# Mutating a nanobody against a MobA-like NTP transferase domain protein

The surface covered by this nanobody was a patch of neighboring helices, bordered by loops and short stretches of strand, where hydrophobic side chains lay among polar and charged ones. It belongs to a MobA-like NTP transferase domain-containing protein from Micrococcales.

Target sequence: MPVDDGSVIRREYFALILAGGRSSRLHHTAPAPTPDKPLLRDSSGTLLEHSLRELSRWADVPSQRCVIVGPQDLPVPAGTTVTREDPPFSGPAAAIHAGLVAVGRLLSPQDDAGSRSEPWVYLTAADMPQSGPGFTALRKAVESTEATVDAAVGIDDHHWQPLLSLVRWSAALQAFGPDSAGASIRSRLSKLNLVEAPIPHAAGADVDTWEDAVTLGFTSVTGEEDS

Starting nanobody: EVQVVESGGGLVQPGGSLRLSCAASGFSFSFSRSLIGWYRQAPGNQHERVAIITSAGFTIYPDSVKGRFTISRDNAKNTGYLQMNSLKSEDTAVYYCATWLFQRAASAFVYWGQGTQVTVSS

The predicted pose of the binder on its target:
Amino acid sequence: MPVDDGSVIRREYFALILAGGRSSRLHHTAPAPTPDKPLLRDSSGTLLEHSLRELSRWADVPSQRCVIVGPQDLPVPAGTTVTREDPPFSGPAAAIHAGLVAVGRLLSPQDDAGSRSEPWVYLTAADMPQSGPGFTALRKAVESTEATVDAAVGIDDHHWQPLLSLVRWSAALQAFGPDSAGASIRSRLSKLNLVEAPIPHAAGADVDTWEDAVTLGFTSVTGEEDS
Amino acid sequence: EVQVVESGGGLVQPGGSLRLSCAASGFSFSFSRSLIGWYRQAPGNQHERVAIITSAGFTIYPDSVKGRFTISRDNAKNTGYLQMNSLKSEDTAVYYCATWLFQRAASAFVYWGQGTQVTVSS
Repeated sequence: MPVDDGSVIRREYFALILAGGRSSRLHHTAPAPTPDKPLLRDSSGTLLEHSLRELSRWADVPSQRCVIVGPQDLPVPAGTTVTREDPPFSGPAAAIHAGLVAVGRLLSPQDDAGSRSEPWVYLTAADMPQSGPGFTALRKAVESTEATVDAAVGIDDHHWQPLLSLVRWSAALQAFGPDSAGASIRSRLSKLNLVEAPIPHAAGADVDTWEDAVTLGFTSVTGEEDS
Repeated sequence: EVQVVESGGGLVQPGGSLRLSCAASGFSFSFSRSLIGWYRQAPGNQHERVAIITSAGFTIYPDSVKGRFTISRDNAKNTGYLQMNSLKSEDTAVYYCATWLFQRAASAFVYWGQGTQVTVSS
């Protein structure tokens, strides 16, 4: 129930999924031509489909609150927003800027009821098919800390996992401003008042080379035998 | 050929007020879907965001201007506004309007005006 002073703030969670890289090391290491990373598949779907399911299952972020930054022709569920940094391939920080702007189009203020949404955004990529438990750790870190924190960044064995982060939308838009081309994600996250969230090692396991795809079970075939 | 033009800057005494305007033109898609922002840069400093307003009217301000500055929009005129009250010498800067205009298919281009000078003299 909103209070009549208008100070009730509720966190609203969105996701921003990077899916627009060139996949150069995948293509260089593959024994034959292969799709770009988001379209590699196992028996249950593409890497991109797995990423959306991890967000839905572990973070309770439905596809309508997901923004994918990548090619406009990516096959996505109905209601999912696709955007692109301009120019394409301007680096991951520019992609995050474009995605945060697109999240801005999804926001609806609740000005007549006195409730305010506080938008938070998972920053992730479509190459970590086991990322779900990472999202749980990130939300716990954000929800158990003081209101002055602007982000949680995943950490595994003393290393930041920048594409397992949960950020306050307004602070992230400041840190990943319109001048983000060529900048690193780490350099921009470092501007935020953040906490480090320990994540399971498997959550950050990603597909970068064909060897990774084989190890994680994401080949470019139809994905089933005898089914 | 998208153009963004700021106006309304000038010289003002501390405690005074100014209203900046940001007029956008040269596009065929809807301005009502855009995001509008105001940024400022003083000599020797980096750009500082001073306000954002989304298409649905969600606003953000840094603490340095919260309560003193108000961003608004008139979508029928393709115009954004920044009302600046209780101005301080620290507000002296060139103020830039940024518009994120969403062309078809979701690519968001940012367009900047050339800036308008605000000087708060003590």

All structures here were modeled, and the effects on binding are computed estimates that no experiment has checked. Residues are numbered sequentially along each chain, without an antibody numbering scheme. Each mutant was built on and compared with the reference, meaning the best design up to that point.

## A56G

In the nanobody's CDR2, A56 rested against target loop residue P109. Removing its methyl group was computed to be highly favorable, and the mutant became the reference. G56 only grazed target L107 and P109, while nearby nanobody T59 gained backbone and side-chain hydrogen bonds to target Q110. The smaller, more flexible glycine may have let CDR2 settle better against this loop.

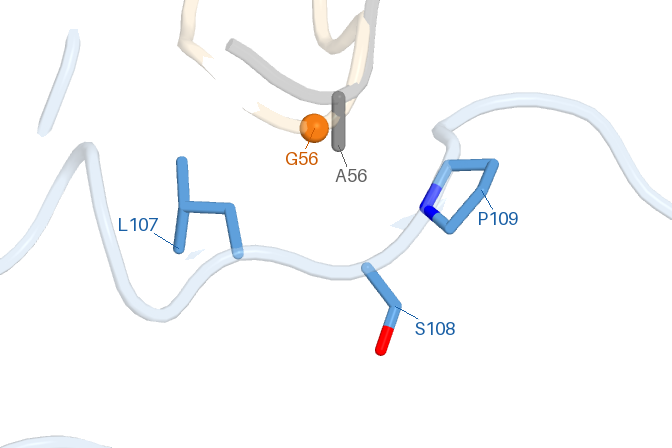
A56G near target L107, S108 and P109, with the old side chain in gray, the new one in orange and target residues in blue. The close-ups each come from a single predicted structure, whose polar contacts are dashed; the text counts only contacts that most of the models share.

## F58Y/A106Y

F58 in CDR2 lay against target L107, Q110, P119 and W169, and A106 in CDR3 hydrogen-bonded through its backbone to target T83. The double mutant was expected to be a stronger binder, and both mutations were carried forward.

Y58 occupied much the same site, trading target Q110 for R116. Y106 kept the backbone bond, spread over target P71, Q72, V82, T83 and R84, and hydrogen-bonded to the backbone of G70 and Q72. Nanobody T59 and A105 each lost a backbone hydrogen bond. The added aromatic surface plausibly helped, though this mutant could not separate the two contributions.

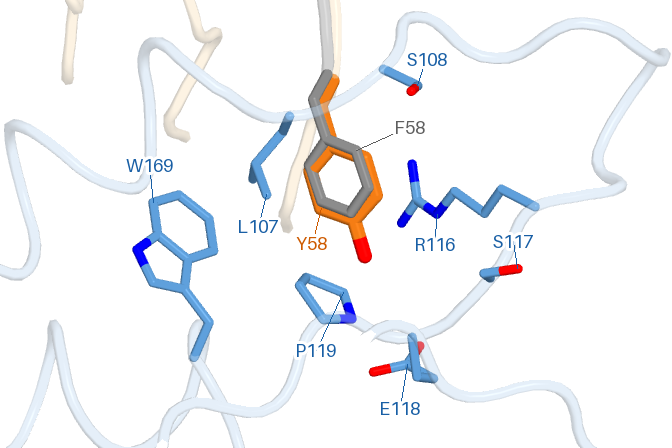
F58Y among target L107, R116, P119 and W169.

## T54L/Y58L

Nanobody T54 contacted target G104 and W169, while Y58 touched target L107, R116, P119 and W169. Leucine at both positions was computed to be highly unfavorable. No reliable bound arrangement emerged, so crowding at 54 and loss of the ring at 58 remained only possible explanations.

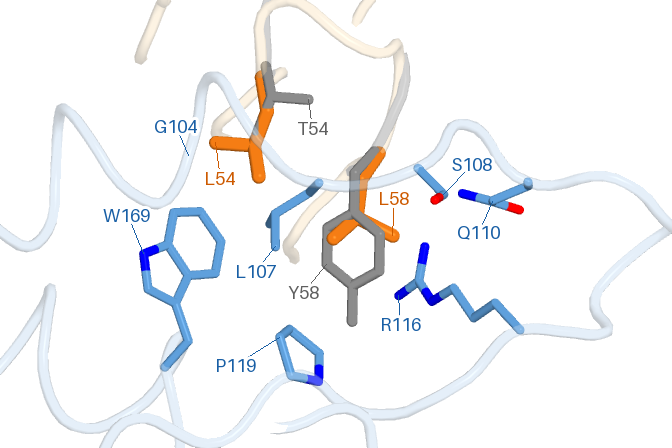
T54L/Y58L overlaid on the reference pose, near target G104, L107, P119 and W169.

## S55W/T59K

Both CDR2 residues were peripheral, with S55 brushing target G104 and R105, and T59 brushing target Q110 and R116. This mutant was expected to be a weaker binder and was dropped. Neither new side chain found a consistent partner, so the extra bulk apparently added nothing useful.

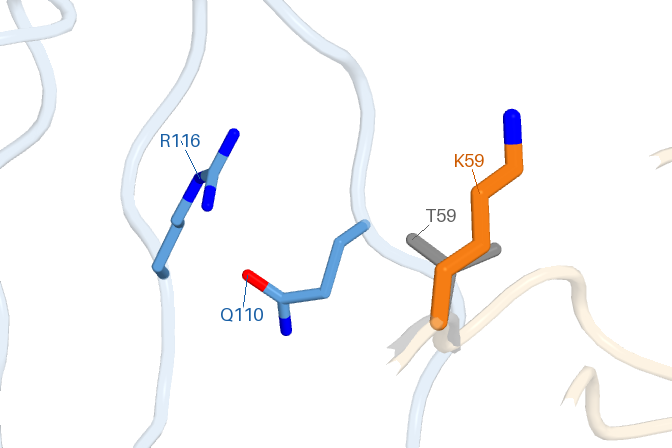
T59K beside target Q110 and R116.

## Y106R

Nanobody Y106 spanned the target's G70–Q72 loop and V82–R84 segment. Exchanging it for arginine was computed to be unfavorable. R106 still hydrogen-bonded to target Q72 and T83 and added a backbone bond with R84, but it lost the G70 bond and packed against only Q72 and V82. A flexible chain probably covered this patch less well than a flat ring.

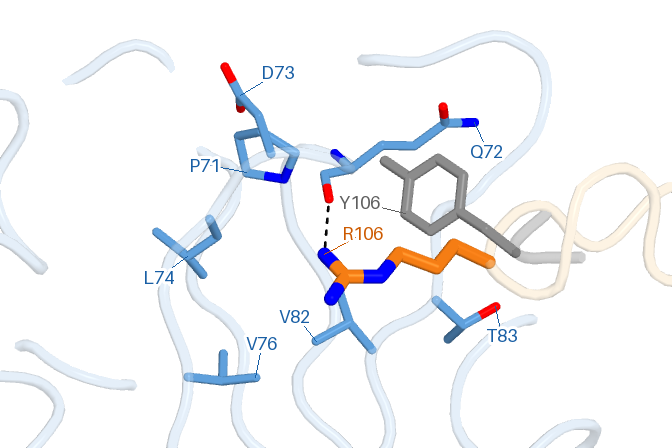
Y106R with target P71, Q72, V82 and T83.

## L35I/W100S

These residues shared one target helix: L35 in CDR1 touched V101 and G104, and W100 in CDR3 lay on H97 and V101 with a hydrogen bond to H97. A much weaker binder was expected from the pair, and the mutant could not be placed on the target with confidence. Losing the large indole was a plausible cause, although isoleucine's different branching may also have mattered.

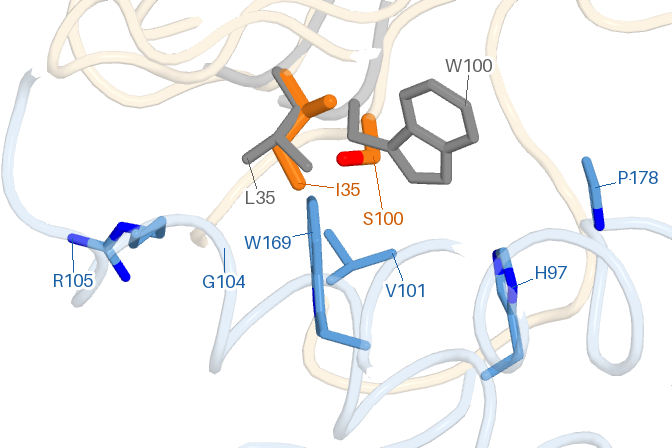
L35I/W100S superimposed on the reference pose, with target H97, V101 and G104.

## S107D

S107 in CDR3 made only glancing contact with target T83 and R84. Aspartate here was computed to be unfavorable. It engaged those residues no more closely, and its neighbor Y106 lost its hydrogen bonds to target G70 and Q72 and its packing against T83. The cost therefore seemed indirect, through disturbance of the tyrosine.

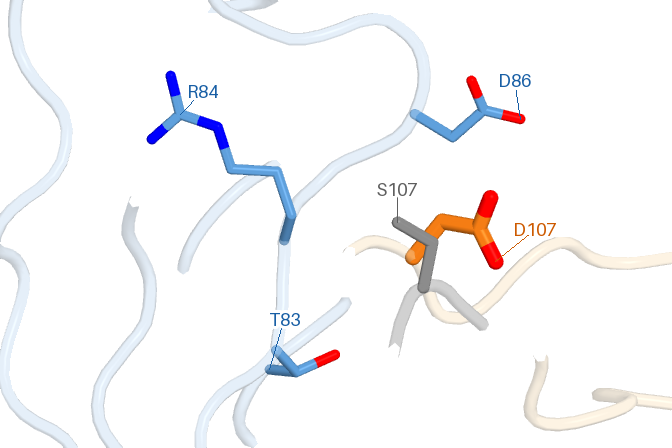
S107D near target T83, R84 and D86.

## F109R

The ring of F109 in CDR3 sat against the acidic target residue D86. With arginine, the nanobody was expected to be a stronger binder, making this the new reference. R109 formed a salt bridge with D86, which likely suited the carboxylate better than a nonpolar neighbor had.

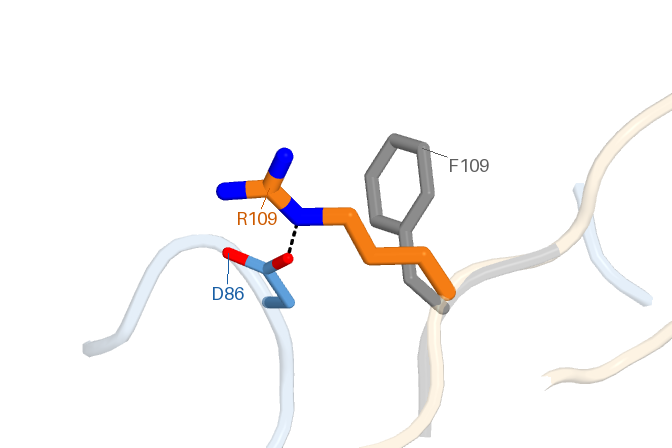
F109R facing target D86.

## Y58F

This mutation removed the hydroxyl from nanobody Y58, which then touched target L107, P119 and W169. The reversion was computed to be unfavorable, so tyrosine stayed. F58 kept those contacts and added target Q110, to which nanobody T59 regained a backbone hydrogen bond. The comparison supported tyrosine in its own right, but the contacts did not explain why.

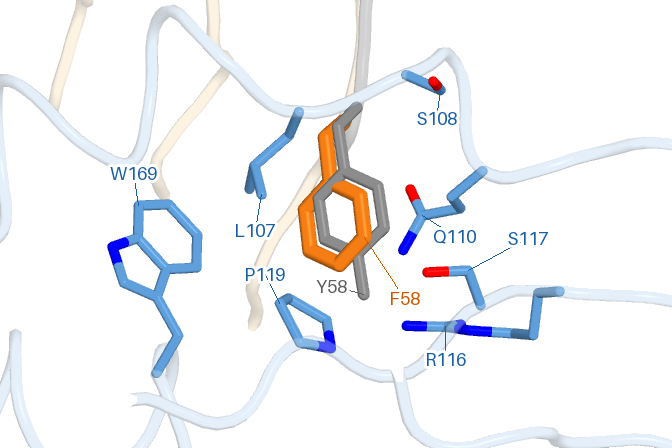
Y58F among target L107, Q110, P119 and W169.

## I52M

In the reference, I52 in CDR2 scarcely reached target W169. Methionine was computed to be roughly neutral and was not kept. M52 reached target L173, while nanobody Y58 and T59 gained contacts with target Q110. The cost of ordering a more flexible side chain may have offset these additions.

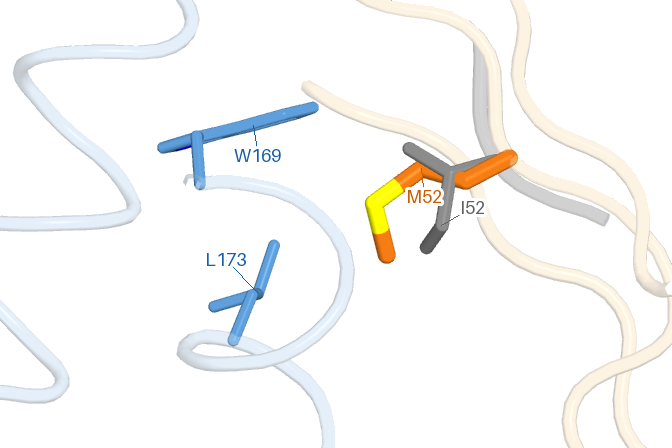
I52M beside target W169 and L173.

## R33D/F102Y

R33 in CDR1 held a positive charge close to target R105, and F102 in CDR3 lay across target V101, A102 and R105. Together the mutations were computed to be favorable, and both entered the reference.

D33 formed a salt bridge with R105. Y102 stayed against V101 and R105 and hydrogen-bonded to the A102 backbone. Elsewhere, nanobody Y58 gained contact with target S108, and nanobody L35 lost target G104. Turning repulsion into attraction and giving a hydroxyl a partner could each have helped, but neither mutation was tried alone.

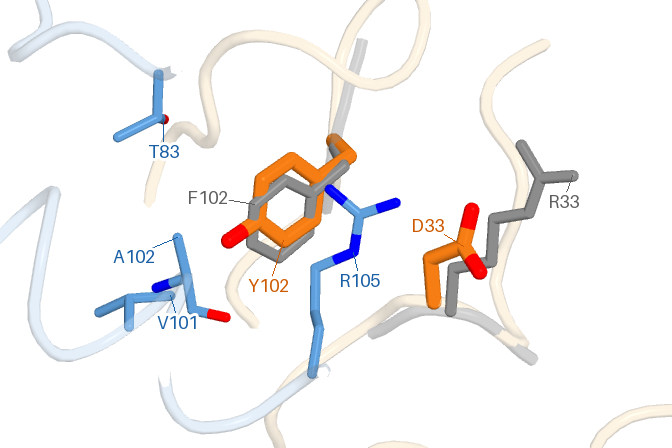
R33D/F102Y with target V101, A102 and R105.

## W100A

Nanobody W100 covered target H97, V101 and P178 and hydrogen-bonded to H97. The alanine mutant was expected to be a far weaker binder. A100 retained only V101, and new contacts elsewhere, including nanobody V110 and W112 against target P178, did not compensate. This single mutation pointed to the indole as an anchor, likely because it combined broad packing with a hydrogen bond.

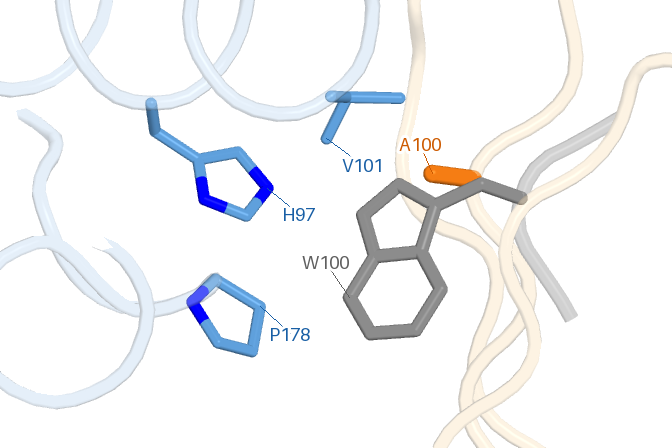
W100A next to target H97, V101 and P178.

## T54A

T54 in CDR2 still touched target G104 and W169. Predicted binding was essentially unchanged with alanine, and the reference kept threonine. A54 held on to G104 alone, while nanobody L35 reached target L173 and the backbone of nanobody A105 bonded to target R105. Threonine's contact with W169 thus appeared dispensable or easily replaced.

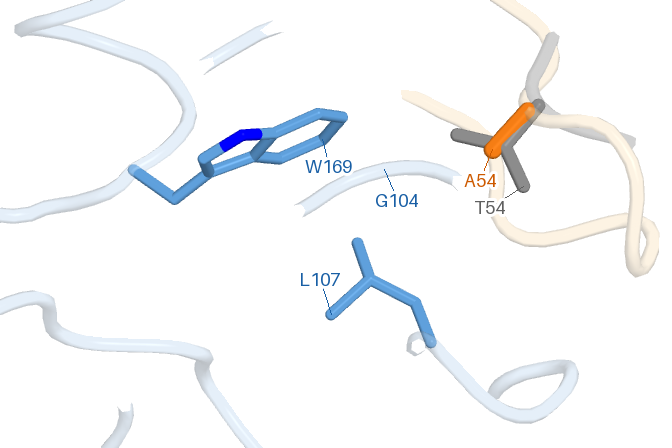
T54A near target G104, L107 and W169.

## L35V/S55R

Nanobody L35 rested on target V101, and S55 lay at the fringe of target G104 and R105. The combination was computed to be strongly unfavorable. The shorter V35 hardly reached V101, R55 pressed against the like-charged R105, and nanobody Y106 lost target P71. Poorer packing, repulsion or both could have been responsible.

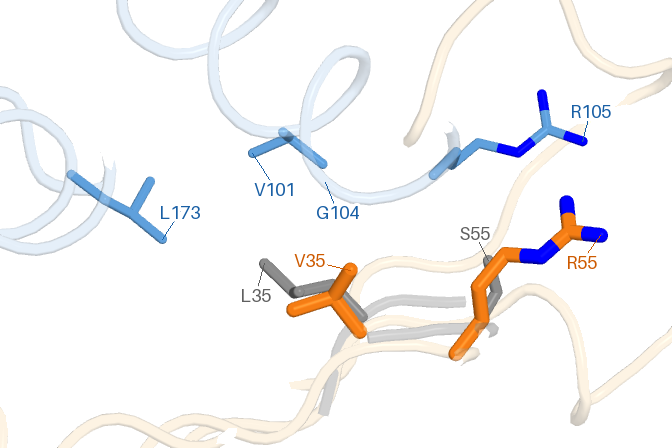
L35V/S55R with target V101, G104, R105 and L173.

## Y58W/Y106F

Nanobody Y58 now contacted target L107, S108, Q110, P119 and W169, with a hydrogen bond to Q110. The Y106 hydroxyl bonded to the target backbone at G70 and Q72. Replacing both tyrosines was expected to give a weaker binder. W58 touched only target L107, R116 and P119, while F106 lost both hydroxyl bonds and the P71 contact. Aromatic character alone was apparently insufficient at one or both sites.

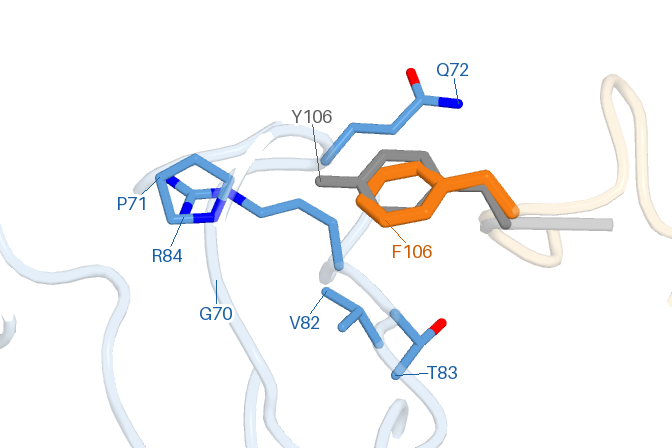
Y106F beside target G70, P71, Q72, V82, T83 and R84.

## R33D/A56G/F58Y/F102Y/A106Y/F109R

The best design overall carried these six mutations. Its interface was modeled with confidence, and it was expected to be a much stronger binder than the starting nanobody.

Final sequence: EVQVVESGGGLVQPGGSLRLSCAASGFSFSFSDSLIGWYRQAPGNQHERVAIITSGGYTIYPDSVKGRFTISRDNAKNTGYLQMNSLKSEDTAVYYCATWLYQRAYSARVYWGQGTQVTVSS

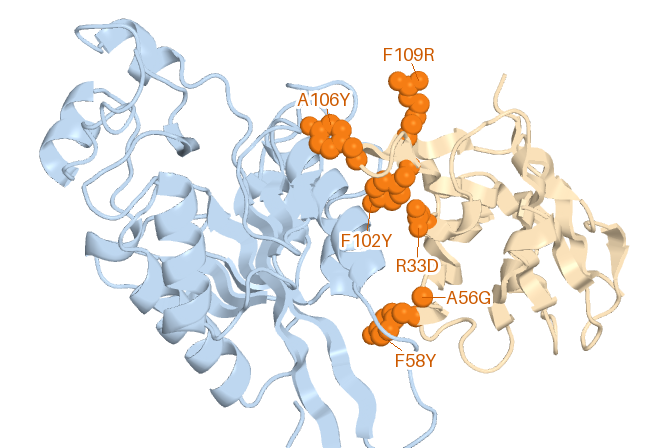
The final complex, with the target in pale blue, the nanobody in pale orange and side chains that differ from the start as orange spheres.

The predictions favored an interface carried by nanobody aromatics: tryptophan at 100 over target H97 and V101, tyrosine at 58 against target L107, P119 and W169, and tyrosine at 106 reaching the backbone of target G70 and Q72. They also favored glycine at 56 and arginine at 109 opposite target D86. Aspartate at 33 and tyrosine at 102, both beside target R105, were supported as a pair. Nanobody R49 and I60 contacted the target helix spanning W169 to Q174 but were never varied.

Methionine at 52 and alanine at 54 were tolerated without predicted gain. The models argued against shrinking W100, replacing the tyrosines at 58 and 106, or putting aspartate at 107. On the less direct evidence of double mutants, they also favored keeping leucine at 35 against target V101 and avoiding bulky or positive side chains at 55, next to target R105.